# Shaping a minibinder for a Deinococcus enzyme

Our target is a putative gamma-glutamylcyclotransferase from Deinococcus.

Target sequence: MTPQPTHVFVYGTLMPGERNAHLTAAGVPQAQPATLRGFTLYHLHPEAYPALRPGPAEAQVRGVLLTYGPEAWAAALPQLDELEGVDEQPPLYTREVATLQLDSGEEVAAWVYIYARPDRLAQPGAVPVAGGDWRAAPHRERPAAGER

The site combines hydrophobic side chains with acidic residues and arginines, spread over helices, a strand and loops. We approach it with a 75-residue minibinder.

Starting binder: QRFGKSPEEERRIREDLRERLLRWLRFRLPELSQEEAEEIFDRLYPIAAALFSTPDEAFRAMKKYALEHYGGPKY

Computed backbone of the complex, before any changes:
Amino acid sequence: MTPQPTHVFVYGTLMPGERNAHLTAAGVPQAQPATLRGFTLYHLHPEAYPALRPGPAEAQVRGVLLTYGPEAWAAALPQLDELEGVDEQPPLYTREVATLQLDSGEEVAAWVYIYARPDRLAQPGAVPVAGGDWRAAPHRERPAAGER
Amino acid sequence: QRFGKSPEEERRIREDLRERLLRWLRFRLPELSQEEAEEIFDRLYPIAAALFSTPDEAFRAMKKYALEHYGGPKY
């Protein structure tokens, strides 16, 4: 059996510094900038989360590789699947292995959550994210400070 | 009502489901406040616990109901 990675690529609200970063912090994963090629990133309104889909070979998505120890990953994996709606019918996202490129040039295999409802992208509110980097997307933050 | 074999076990299961649902609601429906998410759990849990045999079934049902009733406009 081939071991599965204990790395996950995050490219939206789960990234360090983004609204939901606390949900990936347990186990204190190492965080490294990373690029995923061959995918296009969308911002979904009013859902306020991203959709990642296969795209042209030259398309790139910028994000963060989170590297966990094996025990921390075993704890994180079911929680991430739950948040990402892997068990919904139809699934909201599916989890797949993809190759990322680190800024060093090193390639790393990691888990990636891929949006599993492509018909949604034909509806209003699916906006391509310029440059494939969620952190440049307008309106990506919800009302925060002072929210109840 | 009724997932735990003792009152203590039932309280642990309920609190686990509460933490899971609140976390999920705030992630998936980011417009909800903490208080609104808590009200949703308090409303749904007794019903789901009465209708479903396992905590996982109850959790899935609560998510489905919440999406249908608090998830905003459908496309």
């Amino acid at each position: 059996m081939t071991p599965q990675p204990t790395h996950v690529f995050v490219y939206g609200t789960l990234m360090p510094g983004e609204r939901n970063a606390h949900l990936t912090a347990a186990g204190v994963p190492q965080a490294q900038p990373a690029t995923l090629r061959g995918f296009t990133l969308y911002h979904l309104h009013p859902e306020a989360y991203p959709a990642l889909r296969p795209g042209p070979a030259e398309a790139q998505v910028r994000g963060v590789l989170l590297t966990y120890g094996p025990e921390a990953w075993a704890a994180a994996l079911p929680q991430l699947d739950e948040l990402e709606g892997v068990d919904e019918q139809p699934p909201l996202y599916t989890r797949e292995v993809a190759t990322l490129q680190l800024d060093s040039g090193e390639e790393v295999a990691a888990w990636v959550y891929i949006y599993a409802r492509p018909d949604r992208l034909a509806q209003p509110g699916a906006v391509p994210v310029a440059g494939g980097d969620w952190r440049a997307a307008p309106h990506r933050e919800r009302p925060a400070a002072g929210e109840r | 009502q009724r997932f735990g074999k003792s009152p203590e076990e039932e309280r642990r299961i309920r609190e686990d489901l509460r933490e899971r649902l609140l976390r999920w609601l705030r992630f998936r429906l980011p417009e909800l406040s903490q208080e609104e998410a808590e009200e949703i759990f308090d409303r749904l849990y007794p019903i789901a616990a009465a209708l479903f045999s396992t905590p996982d079934e109850a959790f899935r049902a609560m998510k489905k109901y919440a999406l249908e009733h608090y998830g905003g406009p459908k496309y």

Every structure and binding effect here is computed, not measured.

The binder docks mainly through its first helix, assisted by its third helix and tail. Substitutions always refer to the binder, and each mutant is built from, and compared with, the current lead, our best design so far.

## 1. Glu31→Asp and Leu67→Lys

Loop residue Glu31 forms a salt bridge with target Arg142, while Leu67, in the third helix, grazes target Glu88. For this variant, predicted affinity falls. No reliable pose emerges, so we can only suspect that the shorter aspartate struggles to reach the arginine.

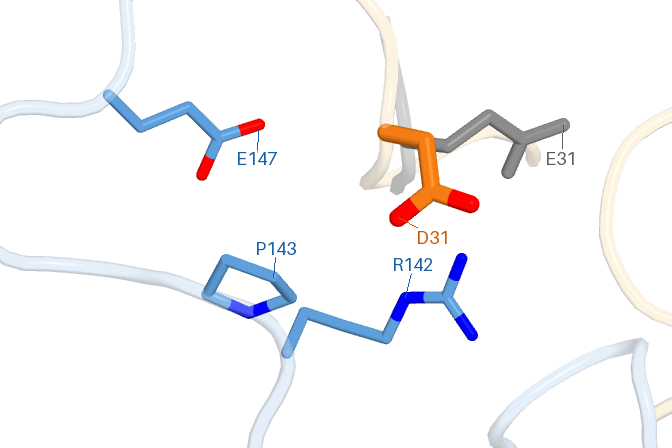
Glu31→Asp overlaid on the earlier pose near target Arg142, Pro143 and Glu147, with the old side chain gray, the new one orange and target residues blue. Dashes in these pictures mark polar contacts in a single prediction; the discussion ignores those that don't recur across predictions.

## 2. Arg26→Asp and Gly72→Pro

Neither Arg26, in the first helix, nor Gly72, in the tail, touches the target consistently. The predicted binding call is a large gain, and this becomes the current lead.

Asp26 pairs with target Arg142, and Pro72 rests against target Pro46 and Glu47, although binder Lys63 loses its bridge to target Asp87. Reversing a charge near an arginine and stiffening the tail could both help.

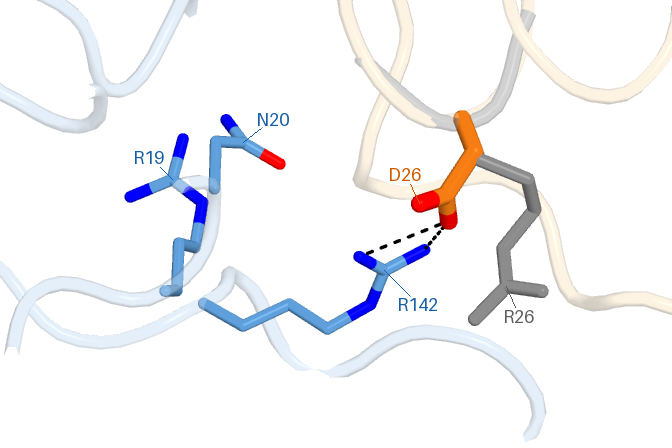
Arg26→Asp with target Arg19, Asn20 and Arg142.

## 3. Pro72→Gln and Lys74→Glu

Pro72 has those contacts with target Pro46 and Glu47; nearby Lys74 has no regular partner. This form is predicted to grip far less tightly.

Gln72 keeps the same neighbors and Glu74 finds none, so contacts don't explain the drop. A floppier tail or the added negative charge might.

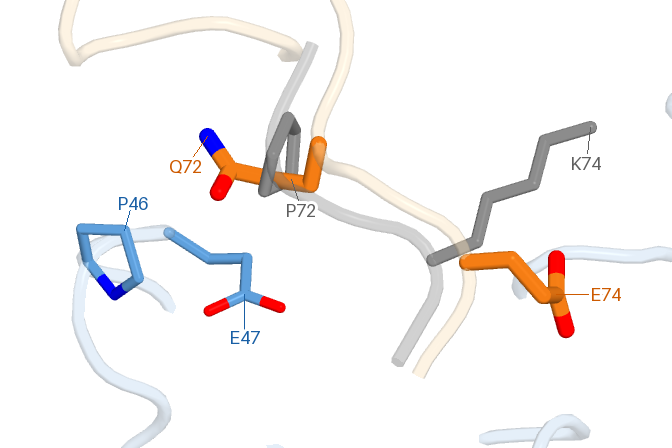
Pro72→Gln and Lys74→Glu with target Pro46 and Glu47.

## 4. Phe27→Arg and Pro30→Met

Phe27, in the first helix, nestles among target Leu14, Asn20, Leu23, Leu83 and Glu84. Pro30, in the following loop, lies against target Arg142 and Pro143, its backbone hydrogen-bonded to the arginine. Computed affinity falls steeply.

The docking becomes uncertain. Putting a charge among leucines is probably costly, and losing proline may loosen the loop.

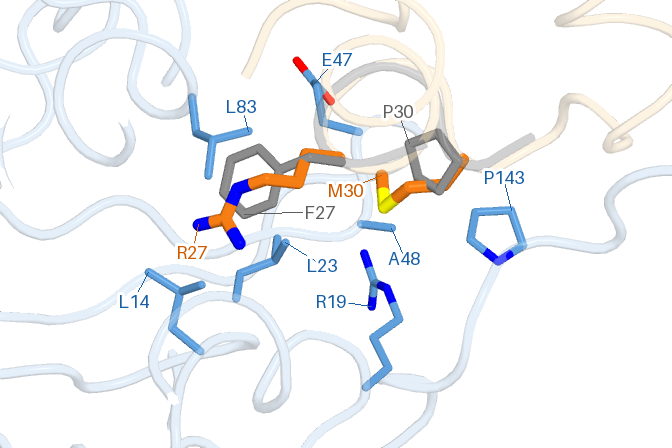
Phe27→Arg and Pro30→Met overlaid on the earlier pose near target Leu14, Leu23, Leu83 and Pro143.

## 5. Arg28→Tyr and Pro72→Glu

Arg28, in the first helix, bridges to target Glu88 and leans on Leu92, despite the target's like-charged Arg117 nearby. Pro72 sits by target Pro46 and Glu47. The modelled call is a large loss.

Without a dependable pose, we reason from chemistry: tyrosine cannot make the salt bridge, and Glu72 may repel target Glu47.

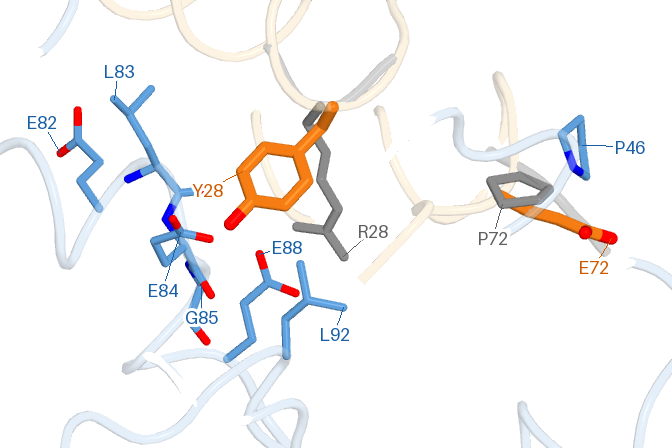
Arg28→Tyr and Pro72→Glu overlaid on the earlier pose near target Pro46, Glu88 and Leu92.

## 6. Phe59→Gln and Leu67→Pro

Both positions lie in the third helix, where Phe59 presses on target Glu82 and Leu67 skims target Glu88. We expect this form to hold on much more weakly.

Its placement is unresolved. Proline may break the helix, and glutamine offers less nonpolar surface than phenylalanine.

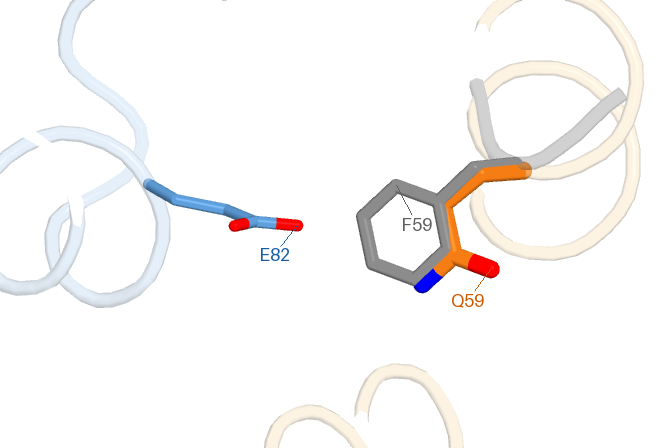
Phe59→Gln with target Glu82.

## 7. Phe59→Lys and Tyr75→Thr

Phe59 meets target Glu82, and the terminal Tyr75 brushes target Gln123. Predicted affinity drops sharply.

Thr75 keeps that light touch. Binder Lys59 and Lys63 both bridge to target Glu82, but binder Arg20 loses its own bridge there. The lysines may merely displace an existing partner while giving up hydrophobic packing.

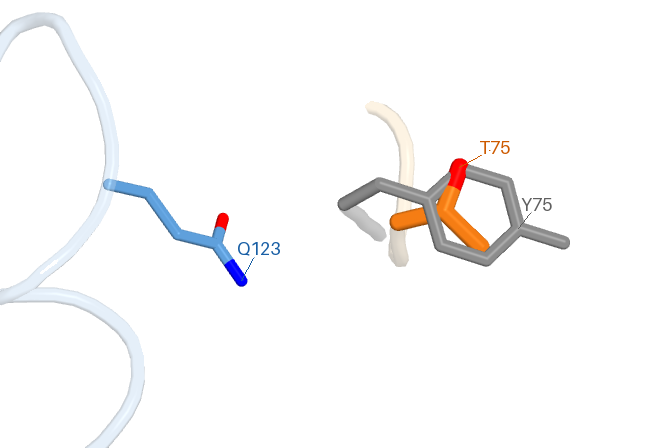
Tyr75→Thr with target Gln123.

## 8. Arg20→Ala and Arg28→Trp

These first-helix arginines pair with target Glu82 and Glu88, respectively. The computed verdict is a heavy loss.

No convincing complex appears, plausibly because two charge anchors vanish together.

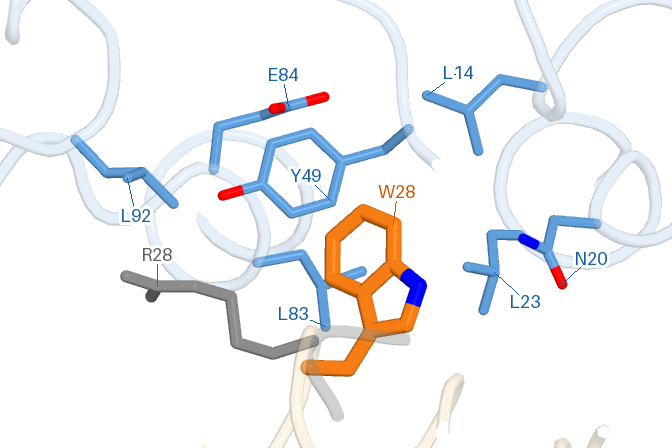
Arg28→Trp with target Tyr49, Leu83, Glu84 and Leu92.

## 9. Arg28→Met and Tyr75→His

Arg28 engages target Glu88 and Leu92, while Tyr75 only just reaches target Gln123. The predicted grip is far looser.

The pose is again uncertain. Methionine is long and flexible like arginine, which suggests that shape cannot stand in for charge, though His75 may contribute.

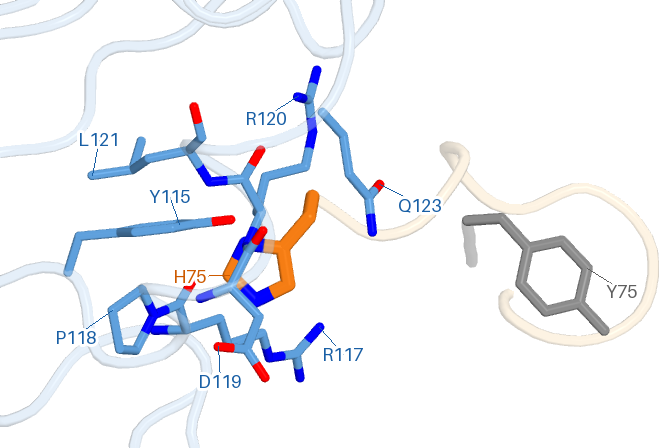
Tyr75→His overlaid on the earlier pose near target Arg117, Arg120 and Gln123.

## 10. Trp24→Phe and Glu31→Lys

Trp24, in the first helix, lies against target Glu82, and Glu31 now rests on target Pro143. Modelled affinity rises, giving us a new current lead.

Phe24 lightly touches target Glu82, Leu83 and Glu88, and Lys31 grazes target Pro46. Binder Arg28 gains a hydrogen bond to the backbone of target Leu83, and binder Pro30 reaches target Arg19. Perhaps the smaller ring lets the helix settle, while Asp26 makes the acid at 31 dispensable.

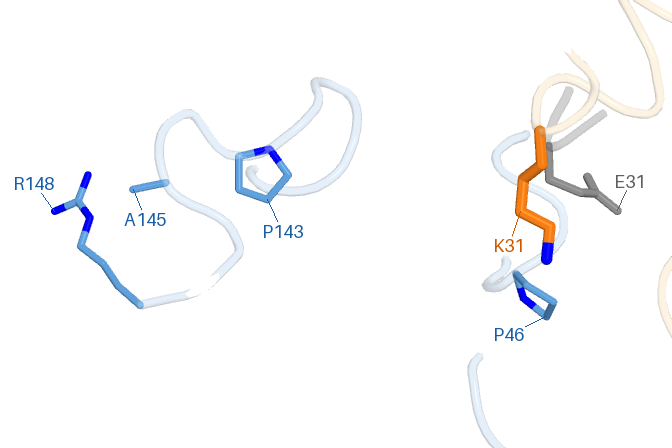
Glu31→Lys with target Pro46, Pro143, Ala145 and Arg148.

## 11. Arg20→Tyr and Phe24→Asn

Arg20 both packs and pairs with target Glu82; Phe24 skims target Glu82, Leu83 and Glu88. The predicted call is a loss.

Tyr20 hardly reaches that Glu82, which instead hydrogen-bonds to Asn24 and pairs with binder Arg23. Binder Arg28 loses its backbone bond. The new polar contacts apparently fail to compensate.

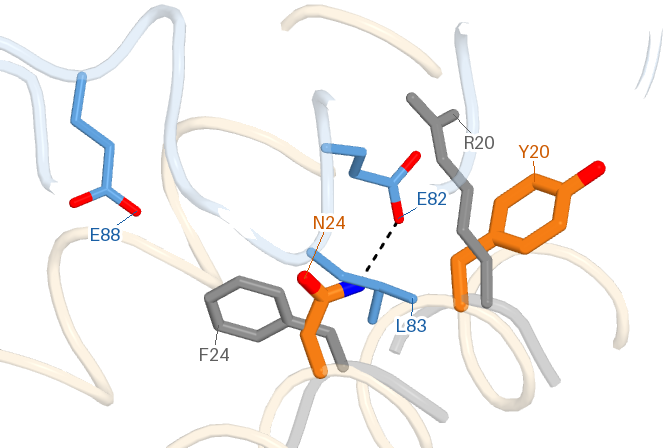
Arg20→Tyr and Phe24→Asn with target Glu82, Leu83 and Glu88.

## 12. Phe24→Met and Phe59→Ile

Both phenylalanines border target Glu82, with Phe59 in closer contact. This form is expected to grip much less tightly.

Met24 only brushes target Leu83, and Ile59 target Glu82. Binder Lys63 gains bonds to target Glu82 and Glu88, but binder Arg20 loses packing and Arg28 its backbone bond. Fit seems to matter beyond hydrophobicity.

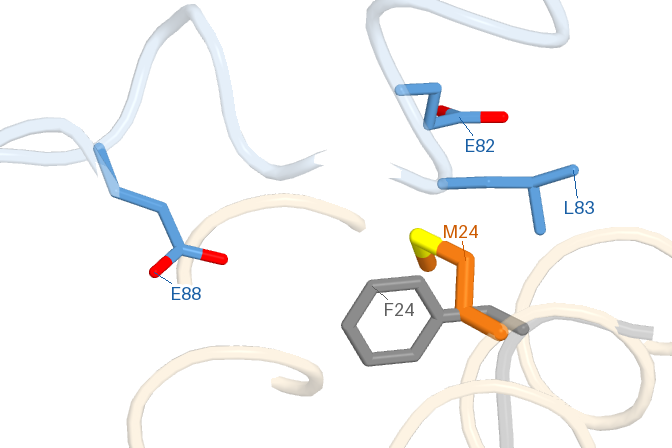
Phe24→Met with target Glu82, Leu83 and Glu88.

## 13. Phe24→Gln and Phe27→Ile

Phe24 lies loosely beside target Glu82, Leu83 and Glu88, while Phe27 fills the leucine-lined patch. Computed affinity falls a long way.

Gln24 hydrogen-bonds to the backbone of target Glu82. Ile27 keeps target Leu23 and Leu83 but misses Leu14, Asn20 and Glu84, so it probably underfills the patch.

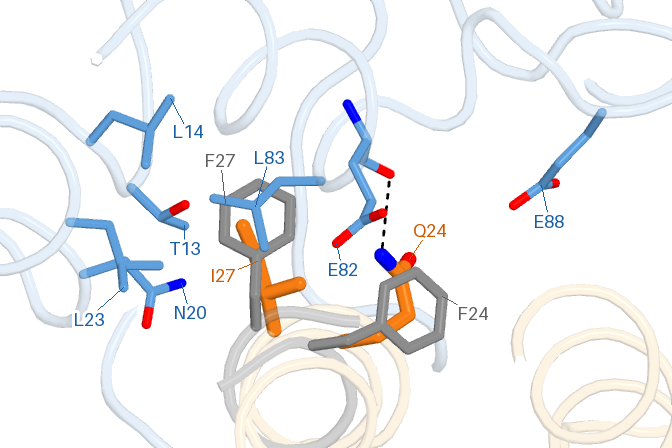
Phe24→Gln and Phe27→Ile with target Leu14, Asn20, Leu23, Glu82 and Leu83.

## 14. Pro72→His and Tyr75→Val

In the current lead, Pro72 rests on target Glu47, and Tyr75 grazes target Arg120 and Gln123. The modelled verdict is a loss.

His72 packs against target Pro46 and Glu47, and Val75 against target Gln123. However, binder Arg28 loses its backbone bond and Pro30 leaves target Arg19. Closer tail contacts may come at the expense of the main interface.

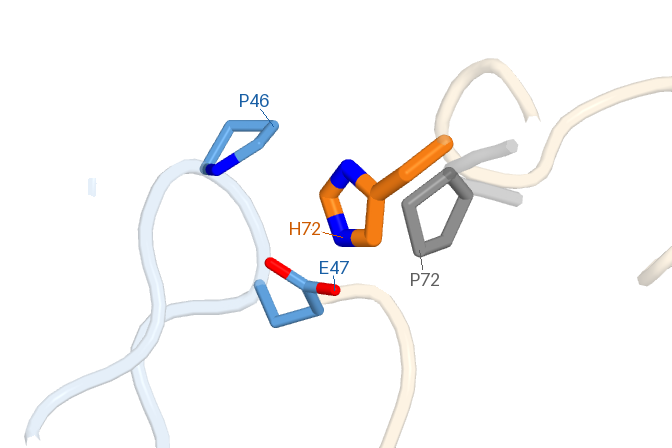
Pro72→His with target Pro46 and Glu47.

## 15. Arg28→Tyr and Tyr75→Phe

Arg28 holds target Glu88, Leu92 and the Leu83 backbone, whereas Tyr75 makes only glancing contacts. The predicted hold is far weaker.

No trustworthy pose results. Since Phe75 removes just a hydroxyl, suspicion falls on Arg28, whose every replacement has come with an uncertain docking.

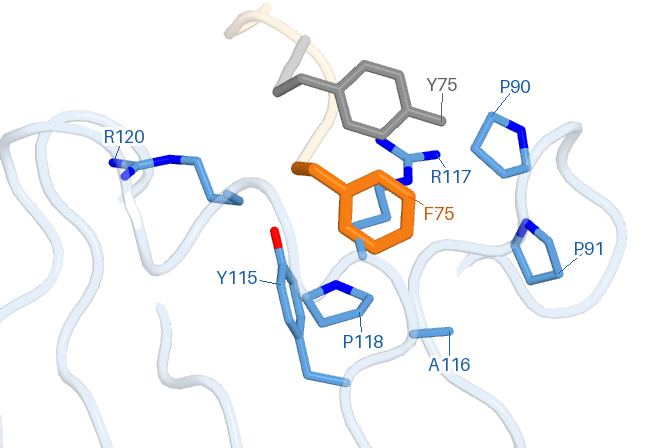
Tyr75→Phe overlaid on the earlier pose near target Tyr115, Arg117 and Arg120.

## 16. Phe24→Val and Phe59→Met

Phe24 touches target Glu82, Leu83 and Glu88 lightly, and Phe59 packs against that Glu82. Predicted affinity rises, and both substitutions carry forward.

Val24 packs against target Glu82 and Leu83, while Met59 preserves the Glu82 contact. Binder Lys63 bonds to target Glu88 and the Glu82 backbone, but it also did so in mutant 12. The difference may be that compact valine and pliable methionine fit without costing Arg28 its backbone bond.

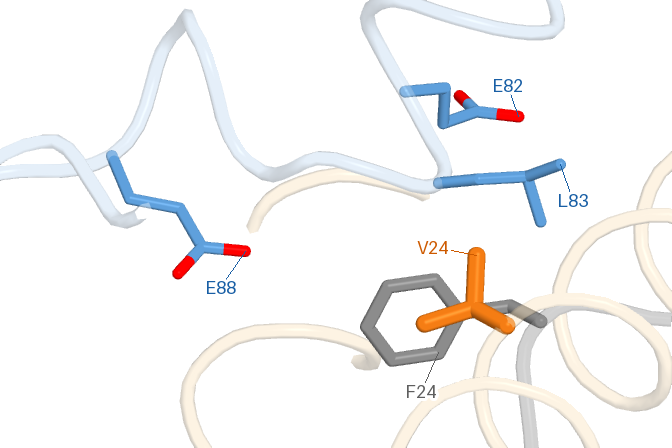
Phe24→Val with target Glu82, Leu83 and Glu88.

## The resulting design

Mutant 16 is the best overall, with a confidently modelled interface and far better predicted binding than the start. It carries Trp24→Val, Arg26→Asp, Glu31→Lys, Phe59→Met and Gly72→Pro.

Final binder: QRFGKSPEEERRIREDLRERLLRVLDFRLPKLSQEEAEEIFDRLYPIAAALFSTPDEAMRAMKKYALEHYGPPKY

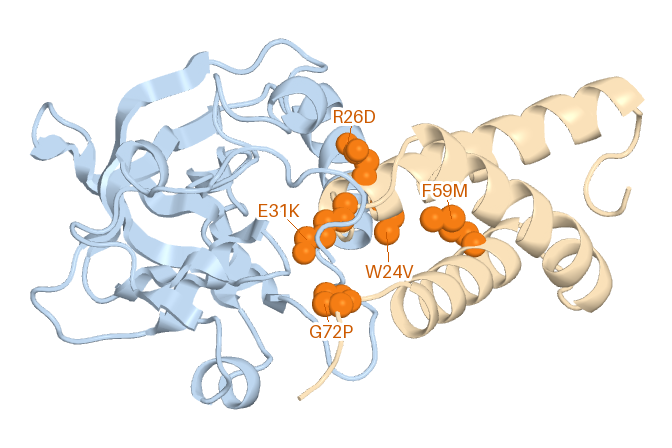
The final complex, with the target pale blue, the binder pale orange and side chains that differ from the start as orange spheres.

## What this target wants

Substitutions always came in pairs, so individual roles remain inferences. The predictions favor a first helix with a large aromatic at 27 for target Leu14, Leu23 and Leu83, and a compact hydrophobic residue at 24. Around these go complementary charges: binder Arg20 for target Glu82, Asp26 for target Arg142, and especially Arg28 for target Glu88.

In support, they favor prolines at binder positions 30 and 72, methionine or phenylalanine at 59, and Lys63 facing target Asp87 and Glu88. Position 31 accepts lysine once Asp26 is present.

They disfavor uncharged replacements at 20 or 28, a smaller or charged residue at 27, polar side chains at 24 or 59, and proline within the third helix. Extra contacts bring no predicted benefit when the first helix gives up its own to make them.